# Reviewing a minibinder against a HEAT repeat protein

The target, a HEAT repeat domain-containing protein from Bacillota: MNQKEIYKNDLLVLPKWESYLLQSSGLPGPRANLTLLYVAAELGNEEIFRSFLDFQVEDDHHGDSPDEFIVMCGVVGLGKLLAQGKEEYWVQLKRYASDSRWRIRESVAMALQIYGEYNMERLLSEMAIWSVERLLEQRAAVAAICEPKLLKDARYGEKLFIILNQTTSSLLIEDNRKEDGFLVLKKALAYCWSVAIAAYPDQGKNAFQPWLNYENKDIRWVLKENLTKNRLQKMDSIWVERCKDKIGVK

The starting design, a helical minibinder of 66 residues: MSKFEEYEKEAKDIVEAYQKAKPSMSEEDKSKLSVDAIIKLNKIVRKASYSEEFRELKAKLKELLP

Predicted complex (target, then binder):
């Protein structure tokens, strides 16, 4: 019996999940227990997820507390509720995209990806809206949609690259380049283009090409980081080398 | 003209210029023009993004993005 099945069997017989989730969270530590997190989201319901979102966390600057794992489970669970048609949770999920806790912000992307497995077209429409919001919401948008398992249909490419162009343009126009939202968005874009281009090579090369003409240091860094990704070399090494030559990267 | 109307007019002018130019361009030139349009539109949206009265403008600007 694999670990996922063990977690499922345990949760199905427990009257309350909180102690189990806390003990098995993987926190404090470098990685939260994502297997258990997705099992809790799969098996949970609205009542359980709402109770997790209300879970009391001491404000002690831990940033790595097992208590945050409970809240993470609630946030990812909102993705399941959205997939069930509970549209009211879009507003609440978006609020978590700018939560002060980085693990909670990461959970938003996971919730959005659960929704995207149900309705990728609607996810793309929502992420187009988020792409014109604050920088942290823009980061959540690109992190959510630039997931290989969601990029399986040719219909998704047009809106995907509109969102990437929109969020990349924020790096060009933003005045405060040391703000956490700017840095986190820039870091996400540094891999997201490579995922999108690998999934839709013709559309992606065309969308990426104009950015090579911009001399802004943050744009150049994002382009360079994507061009170093193995997935792009495997996709078209000749094109990658031409792009590197154009921006002066060796 | 109110600031909302000024921003809306500026956004419409950008989109109109893009649409008029697009049919006669190569795919490469279309992509360059669309990035240019997106940057200009994003500047407008950034100025508007913190006001409830500009929520409708943000929705319209999203529709205007290539």

The site is mostly helical. The binder's second helix lies along target residues Asn165 to Glu174 and Asn206 to Tyr214, while its third helix meets Ala128 to Glu133. Throughout, residues numbered up to 66 are the binder's and those above 100 are the target's.

All structures and binding effects here are inferred by computation, and none has been measured. Each variant is built on and compared with the template, meaning the best design so far.

## Asparagine 42 to threonine, arginine 46 to valine

When Thr42 and Val46 enter the template, predicted binding declines sharply, and both are dropped. Asn42 hydrogen-bonds to the target's Gln166, Ser169 and Ser170, while Arg46 lies against Ile173 and forms a salt bridge with Glu174. The variant cannot be placed reliably, so its contacts are unknown. These short, branched replacements may lack the reach for those polar partners.

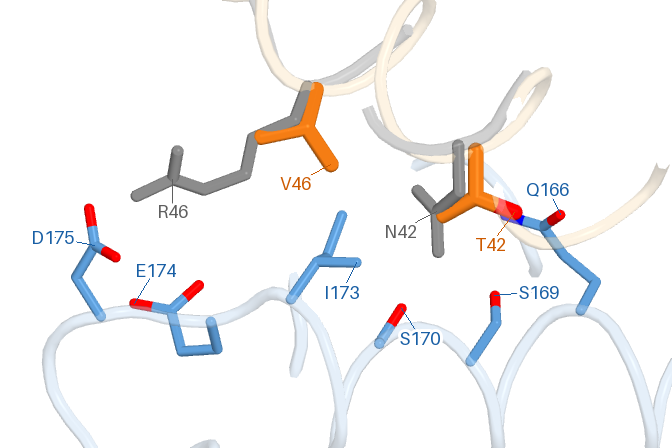
Asparagine 42 to threonine and arginine 46 to valine, overlaid on the template's pose near Gln166, Ser169 and Glu174, with old side chains gray, new ones orange and target residues blue. In every panel, a dashed line is a polar contact in that particular model; a bond that most other predictions lack is treated as absent in the text.

## Arginine 46 to aspartate, tyrosine 50 to glutamate

The Asp46 and Glu50 variant is a drop, with far weaker predicted binding and no dependable placement. Arg46 pairs with the target's Glu174, whereas Tyr50, in a loop, has no consistent partner. Bringing acids toward Glu174 and Asp175 plausibly turns attraction into repulsion.

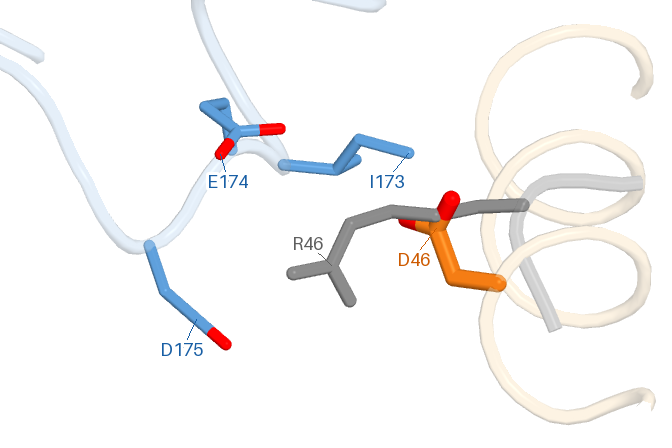
Arginine 46 to aspartate, overlaid on the template's pose beside Ile173, Glu174 and Asp175.

## Glutamate 27 to arginine, valine 35 to leucine

With Arg27 and Leu35 in place, the binder roughly matches the template in predicted binding, and the template stays. Arg27 rests against Asn206, which glutamate only grazes. Leu35 keeps valine's contacts with Pro210 and Trp211 but trades Tyr214 for Asn165. Nearby, Lys32 leaves Pro210, Ile39 leaves Trp211 and Asp36 loses its hydrogen bond to Tyr214, so gains and losses may cancel.

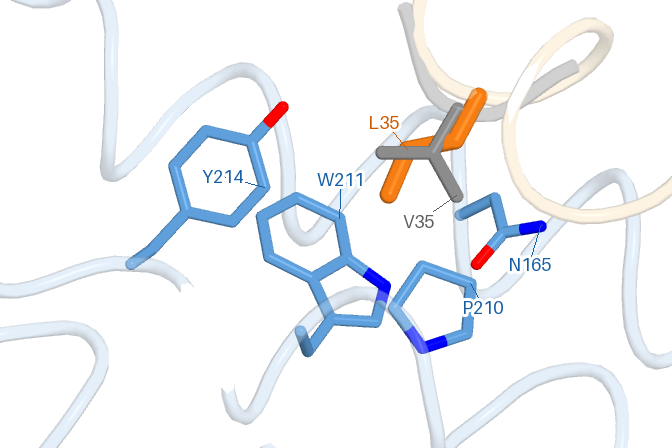
Valine 35 to leucine, with Asn165, Pro210, Trp211 and Tyr214.

## Arginine 46 to lysine, lysine 58 to methionine, proline 66 to glycine

The variant with Lys46, Met58 and Gly66 is predicted to be a better binder and becomes the template. Lys46 preserves the positive charge, shifts the salt bridge from Glu174 to Asp175 and hydrogen-bonds to the Ile173 backbone. Met58 gives up the bridge to Glu133, and the terminal residue 66 remains peripheral.

Elsewhere in the third helix, Arg55 settles against Val132 and Glu133, and Lys62 gains a hydrogen bond to Gln166. The improvement cannot be assigned to any one mutation.

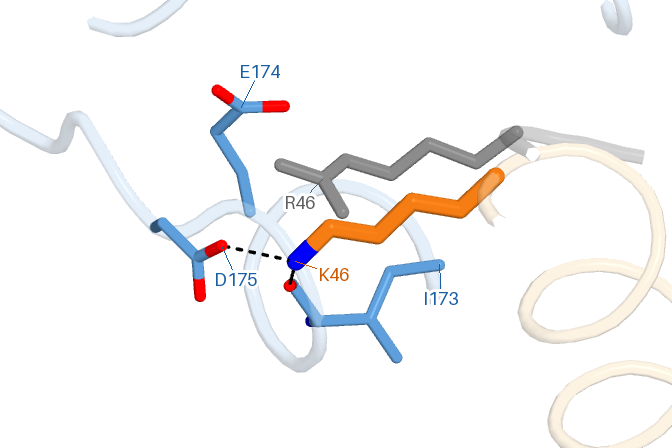
Arginine 46 to lysine, with Ile173, Glu174 and Asp175.

## Valine 35 to tyrosine, asparagine 42 to valine, lysine 43 to isoleucine

This variant is expected to bind much less tightly than the template and is set aside. No trustworthy complex emerges. Tyrosine may be too large for the space Val35 fills against Pro210, Trp211 and Tyr214, and Val42 cannot make asparagine's side-chain hydrogen bonds. The effect of replacing Lys43, which leans on Ile173, is inseparable from these.

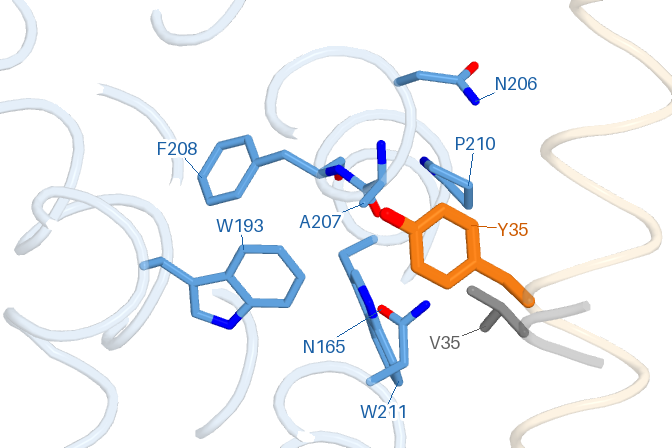
Valine 35 to tyrosine, overlaid on the template's pose near Asn165, Pro210 and Trp211.

## Serine 31 to threonine, glycine 66 to lysine

When Thr31 and Lys66 are introduced, modelled binding declines, so neither is kept. Ser31 hydrogen-bonds to the backbone of Asn206; threonine loses that bond and touches Pro210 instead, perhaps because its methyl group crowds the fit. Lys66 turns a marginal contact with Glu158 into a salt bridge, but the template's bridge between Glu63 and Lys159 disappears.

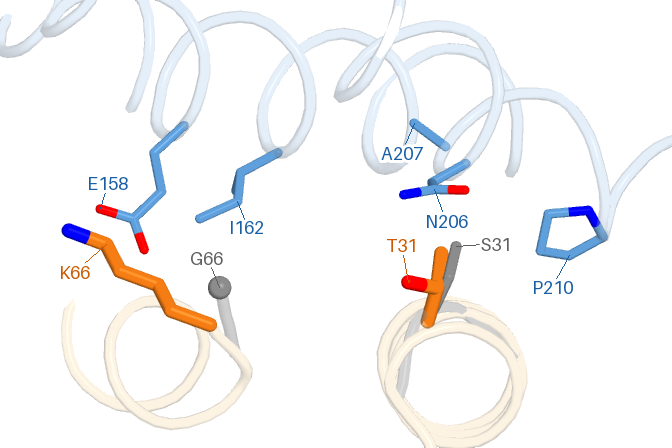
Serine 31 to threonine and glycine 66 to lysine, with Glu158, Asn206 and Pro210.

## Glutamate 28 to glutamine, asparagine 42 to arginine, alanine 59 to methionine

This variant is dropped, as its predicted binding is weaker. Gln28, like glutamate, only brushes Asn206. Arg42 still hydrogen-bonds to Ser169 and the Gln166 backbone, and adds Ser170, but Met59 loses alanine's fit against Ala128 and Ile129. Arg55 also leaves Val132 and Glu133, although Met58 reaches Val132. The longer side chains may disturb how the third helix sits.

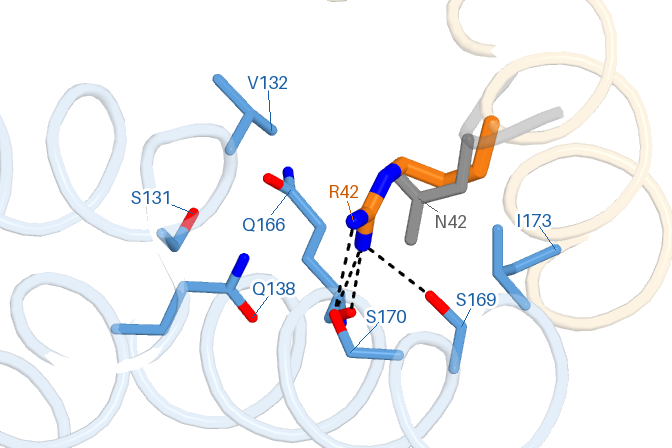
Asparagine 42 to arginine, with Gln166, Ser169, Ser170 and Ile173.

## Glutamate 28 to threonine, alanine 59 to phenylalanine

With Thr28 and Phe59, the binder is predicted to underperform the template, which stands. Residue 28 stays at the fringe near Asn206. Phe59 retains Ala128 but loses Ile129, and Glu63 lies less closely against Lys159. As with methionine, a large side chain seems poorly accommodated at position 59.

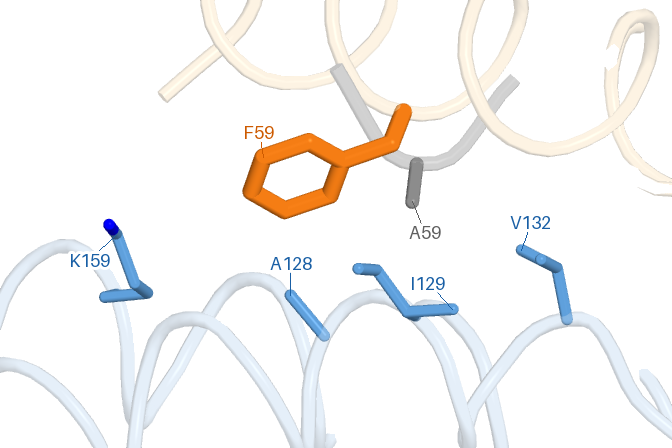
Alanine 59 to phenylalanine, with Ala128, Ile129, Val132 and Lys159.

## Glutamate 27 to aspartate, glutamate 63 to arginine

The Asp27 and Arg63 variant is a worse binder by prediction and is not retained. Residue 27 keeps the hydrogen bond from its own backbone to Asn206. Arg63 replaces a salt bridge to the target's Lys159 with two neighbouring positive charges, making repulsion the likelier explanation.

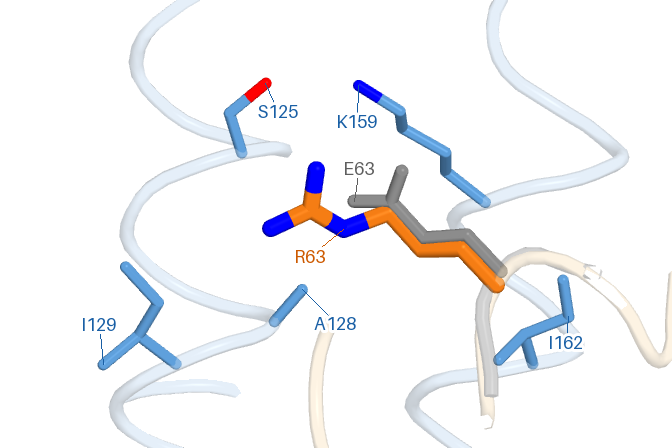
Glutamate 63 to arginine, with Lys159 and Ile162.

## Aspartate 36 to lysine, asparagine 42 to histidine

The variant carrying Lys36 and His42 is expected to bind more tightly and takes over as the template. His42 gives up asparagine's bonds to Gln166 but keeps the one to Ser169, resting against Ser170 and Ile173. Its ring may suit this mixed polar and nonpolar patch. Lys36 forfeits the hydrogen bond to Tyr214.

In the third helix, Met58 meets Val132, Lys62 moves its hydrogen bond from Gln166 to the Ala128 backbone, and Glu63 loses its salt bridge. These exchanges do not clearly explain the gain.

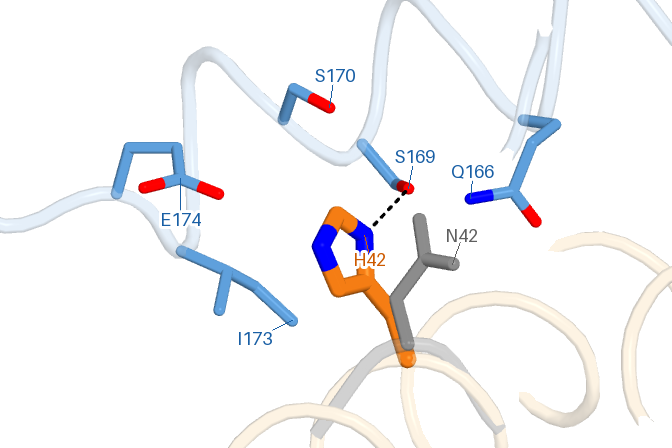
Asparagine 42 to histidine, with Gln166, Ser169, Ser170 and Ile173.

## Glutamate 27 to tyrosine, leucine 65 to glutamine

When Tyr27 and Gln65 are introduced, predicted binding falls steeply, and both are discarded. The variant has no reliable placement. Glu27 bonds to Asn206 through its backbone and Leu65 only skims Ile162, so these contacts do not account for so large a loss.

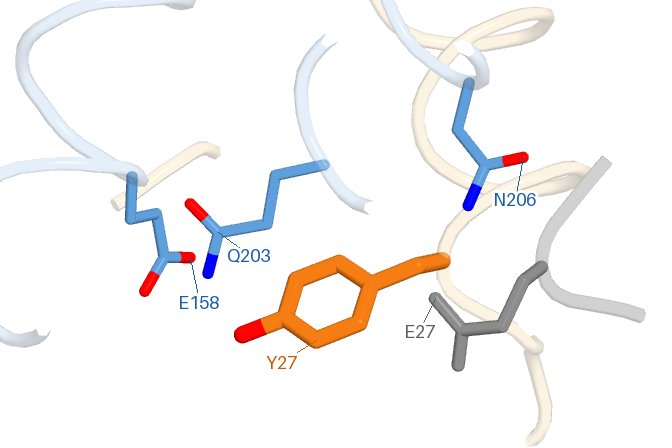
Glutamate 27 to tyrosine, overlaid on the template's pose near Glu158, Gln203 and Asn206.

## Alanine 59 to valine, lysine 62 to leucine

The Val59 and Leu62 variant is a keeper, with better predicted binding, and is the new template. Ala59 touches only Ile129 at this stage, whereas valine spans Ala128, Ile129 and Val132. It appears to fill this nonpolar patch without the length of methionine or the bulk of phenylalanine.

Leu62 sheds lysine's contacts with Ala128, Ser131 and Val132, hydrogen bonds included, but stays against Ile162 and Gln166. Avoiding a partly buried charge may help, though neither mutation is tested alone.

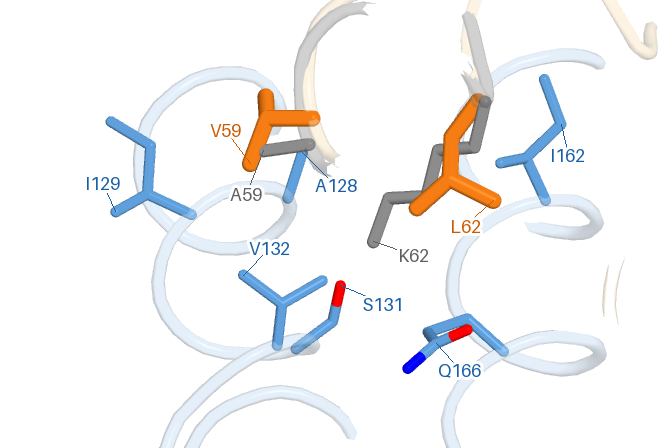
Alanine 59 to valine and lysine 62 to leucine, with Ala128, Ile129, Val132, Ile162 and Gln166.

## Alanine 17 to aspartate, glutamate 27 to aspartate, glutamate 28 to serine

With these mutations in place, the binder is computed to be about level with the template, which is retained. Residue 17, in the first helix, has no lasting target contact in either form. The backbone hydrogen bonds from residue 27 to Asn206 and from residue 28 to Gln209 disappear, and Lys32 leaves Pro210. These edge contacts seem to contribute little.

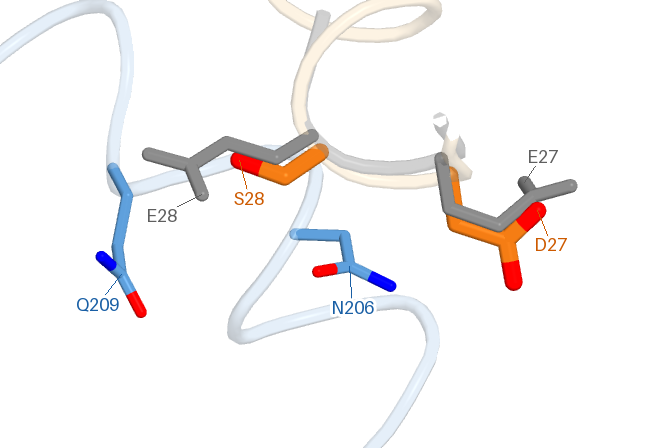
Glutamate 27 to aspartate and glutamate 28 to serine, with Asn206 and Gln209.

## Serine 31 to leucine, leucine 62 to valine

The Leu31 and Val62 variant is predicted to be a far worse binder and goes no further. Leu31 still touches Asn206 but has no hydroxyl to bond with its backbone. The shorter Val62 keeps Gln166 and loses Ile162, while Val59 slips off Val132. A new bond from His42 to the Gln166 backbone apparently cannot compensate.

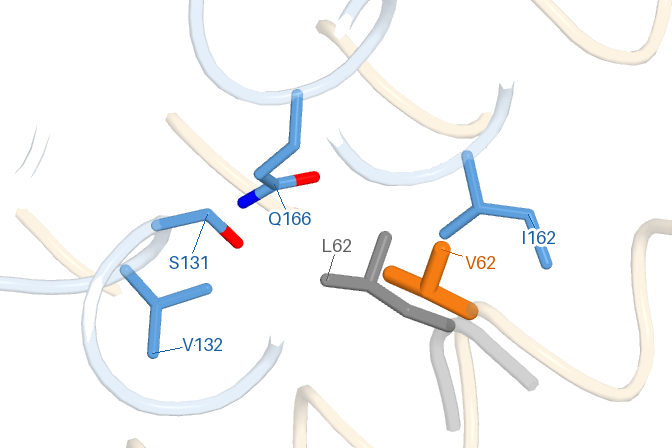
Leucine 62 to valine, with Ser131, Val132, Ile162 and Gln166.

## Lysine 43 to alanine, arginine 55 to lysine

This variant is expected to bind about as tightly as the template and is not adopted. Ala43 gives up most of lysine's contact with Ile173, suggesting that it is dispensable. Lys55 preserves arginine's contact with Val132 and salt bridge to Glu133, though the binder's Glu52 now sits near that same negative charge.

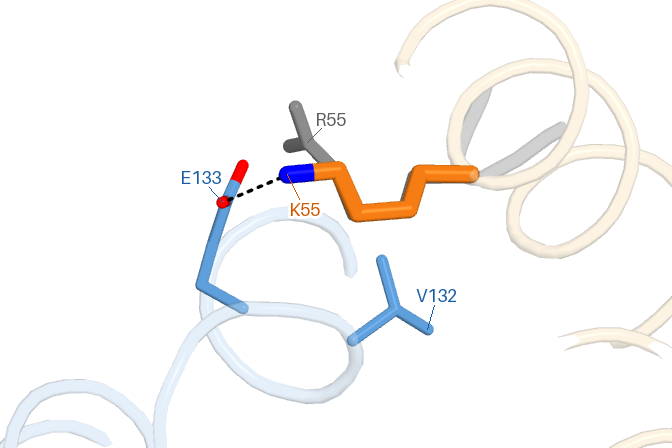
Arginine 55 to lysine, with Val132 and Glu133.

## The final design

The best design overall: MSKFEEYEKEAKDIVEAYQKAKPSMSEEDKSKLSVKAIIKLHKIVKKASYSEEFRELMVKLLELLG

It carries Lys36, His42, Lys46, Met58, Val59, Leu62 and Gly66. Its predicted binding is far better than the starting design's, and its interface is modelled with confidence.

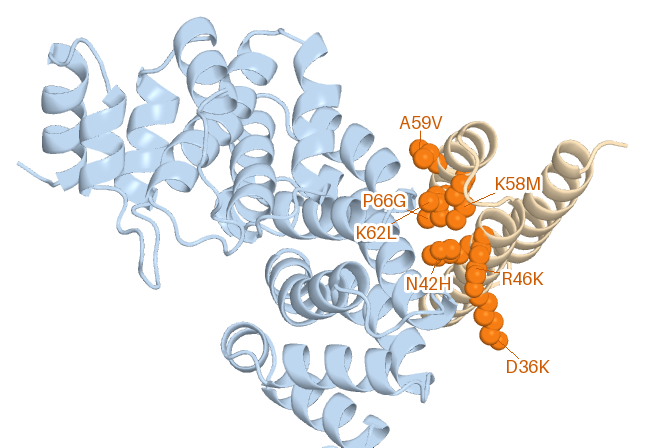
The final complex, with the target pale blue, the binder pale orange and the mutated side chains as orange spheres.

## What the target favors

Mutations arrive in groups, so individual preferences remain inferences. Along the second helix, the predictions favor serine at 31, bonded to the Asn206 backbone, and a moderately sized aliphatic residue at 35 against Pro210 and Trp211. Ile38, against Asn165 and Gln166, and Ile39, against Leu172, Trp211 and Tyr214, also carry the interface but are never varied. Position 42 suits a compact polar group that reaches Ser169, with histidine in the best design. Position 46 suits a positive charge facing Glu174 and Asp175.

Along the third helix, the predictions favor a basic residue at 55 for Glu133, valine at 59 for Ala128, Ile129 and Val132, and leucine at 62 for Ile162. Glu63 complements Lys159, although their salt bridge comes and goes.

The predictions disfavor enlarging Ser31, tyrosine at 27 or 35, threonine, valine or arginine at 42, valine or aspartate at 46, bulk at 59, shortening Leu62 and a positive charge at 63. Close fit and compatible charge appear to matter more than any single hydrogen bond at the rim.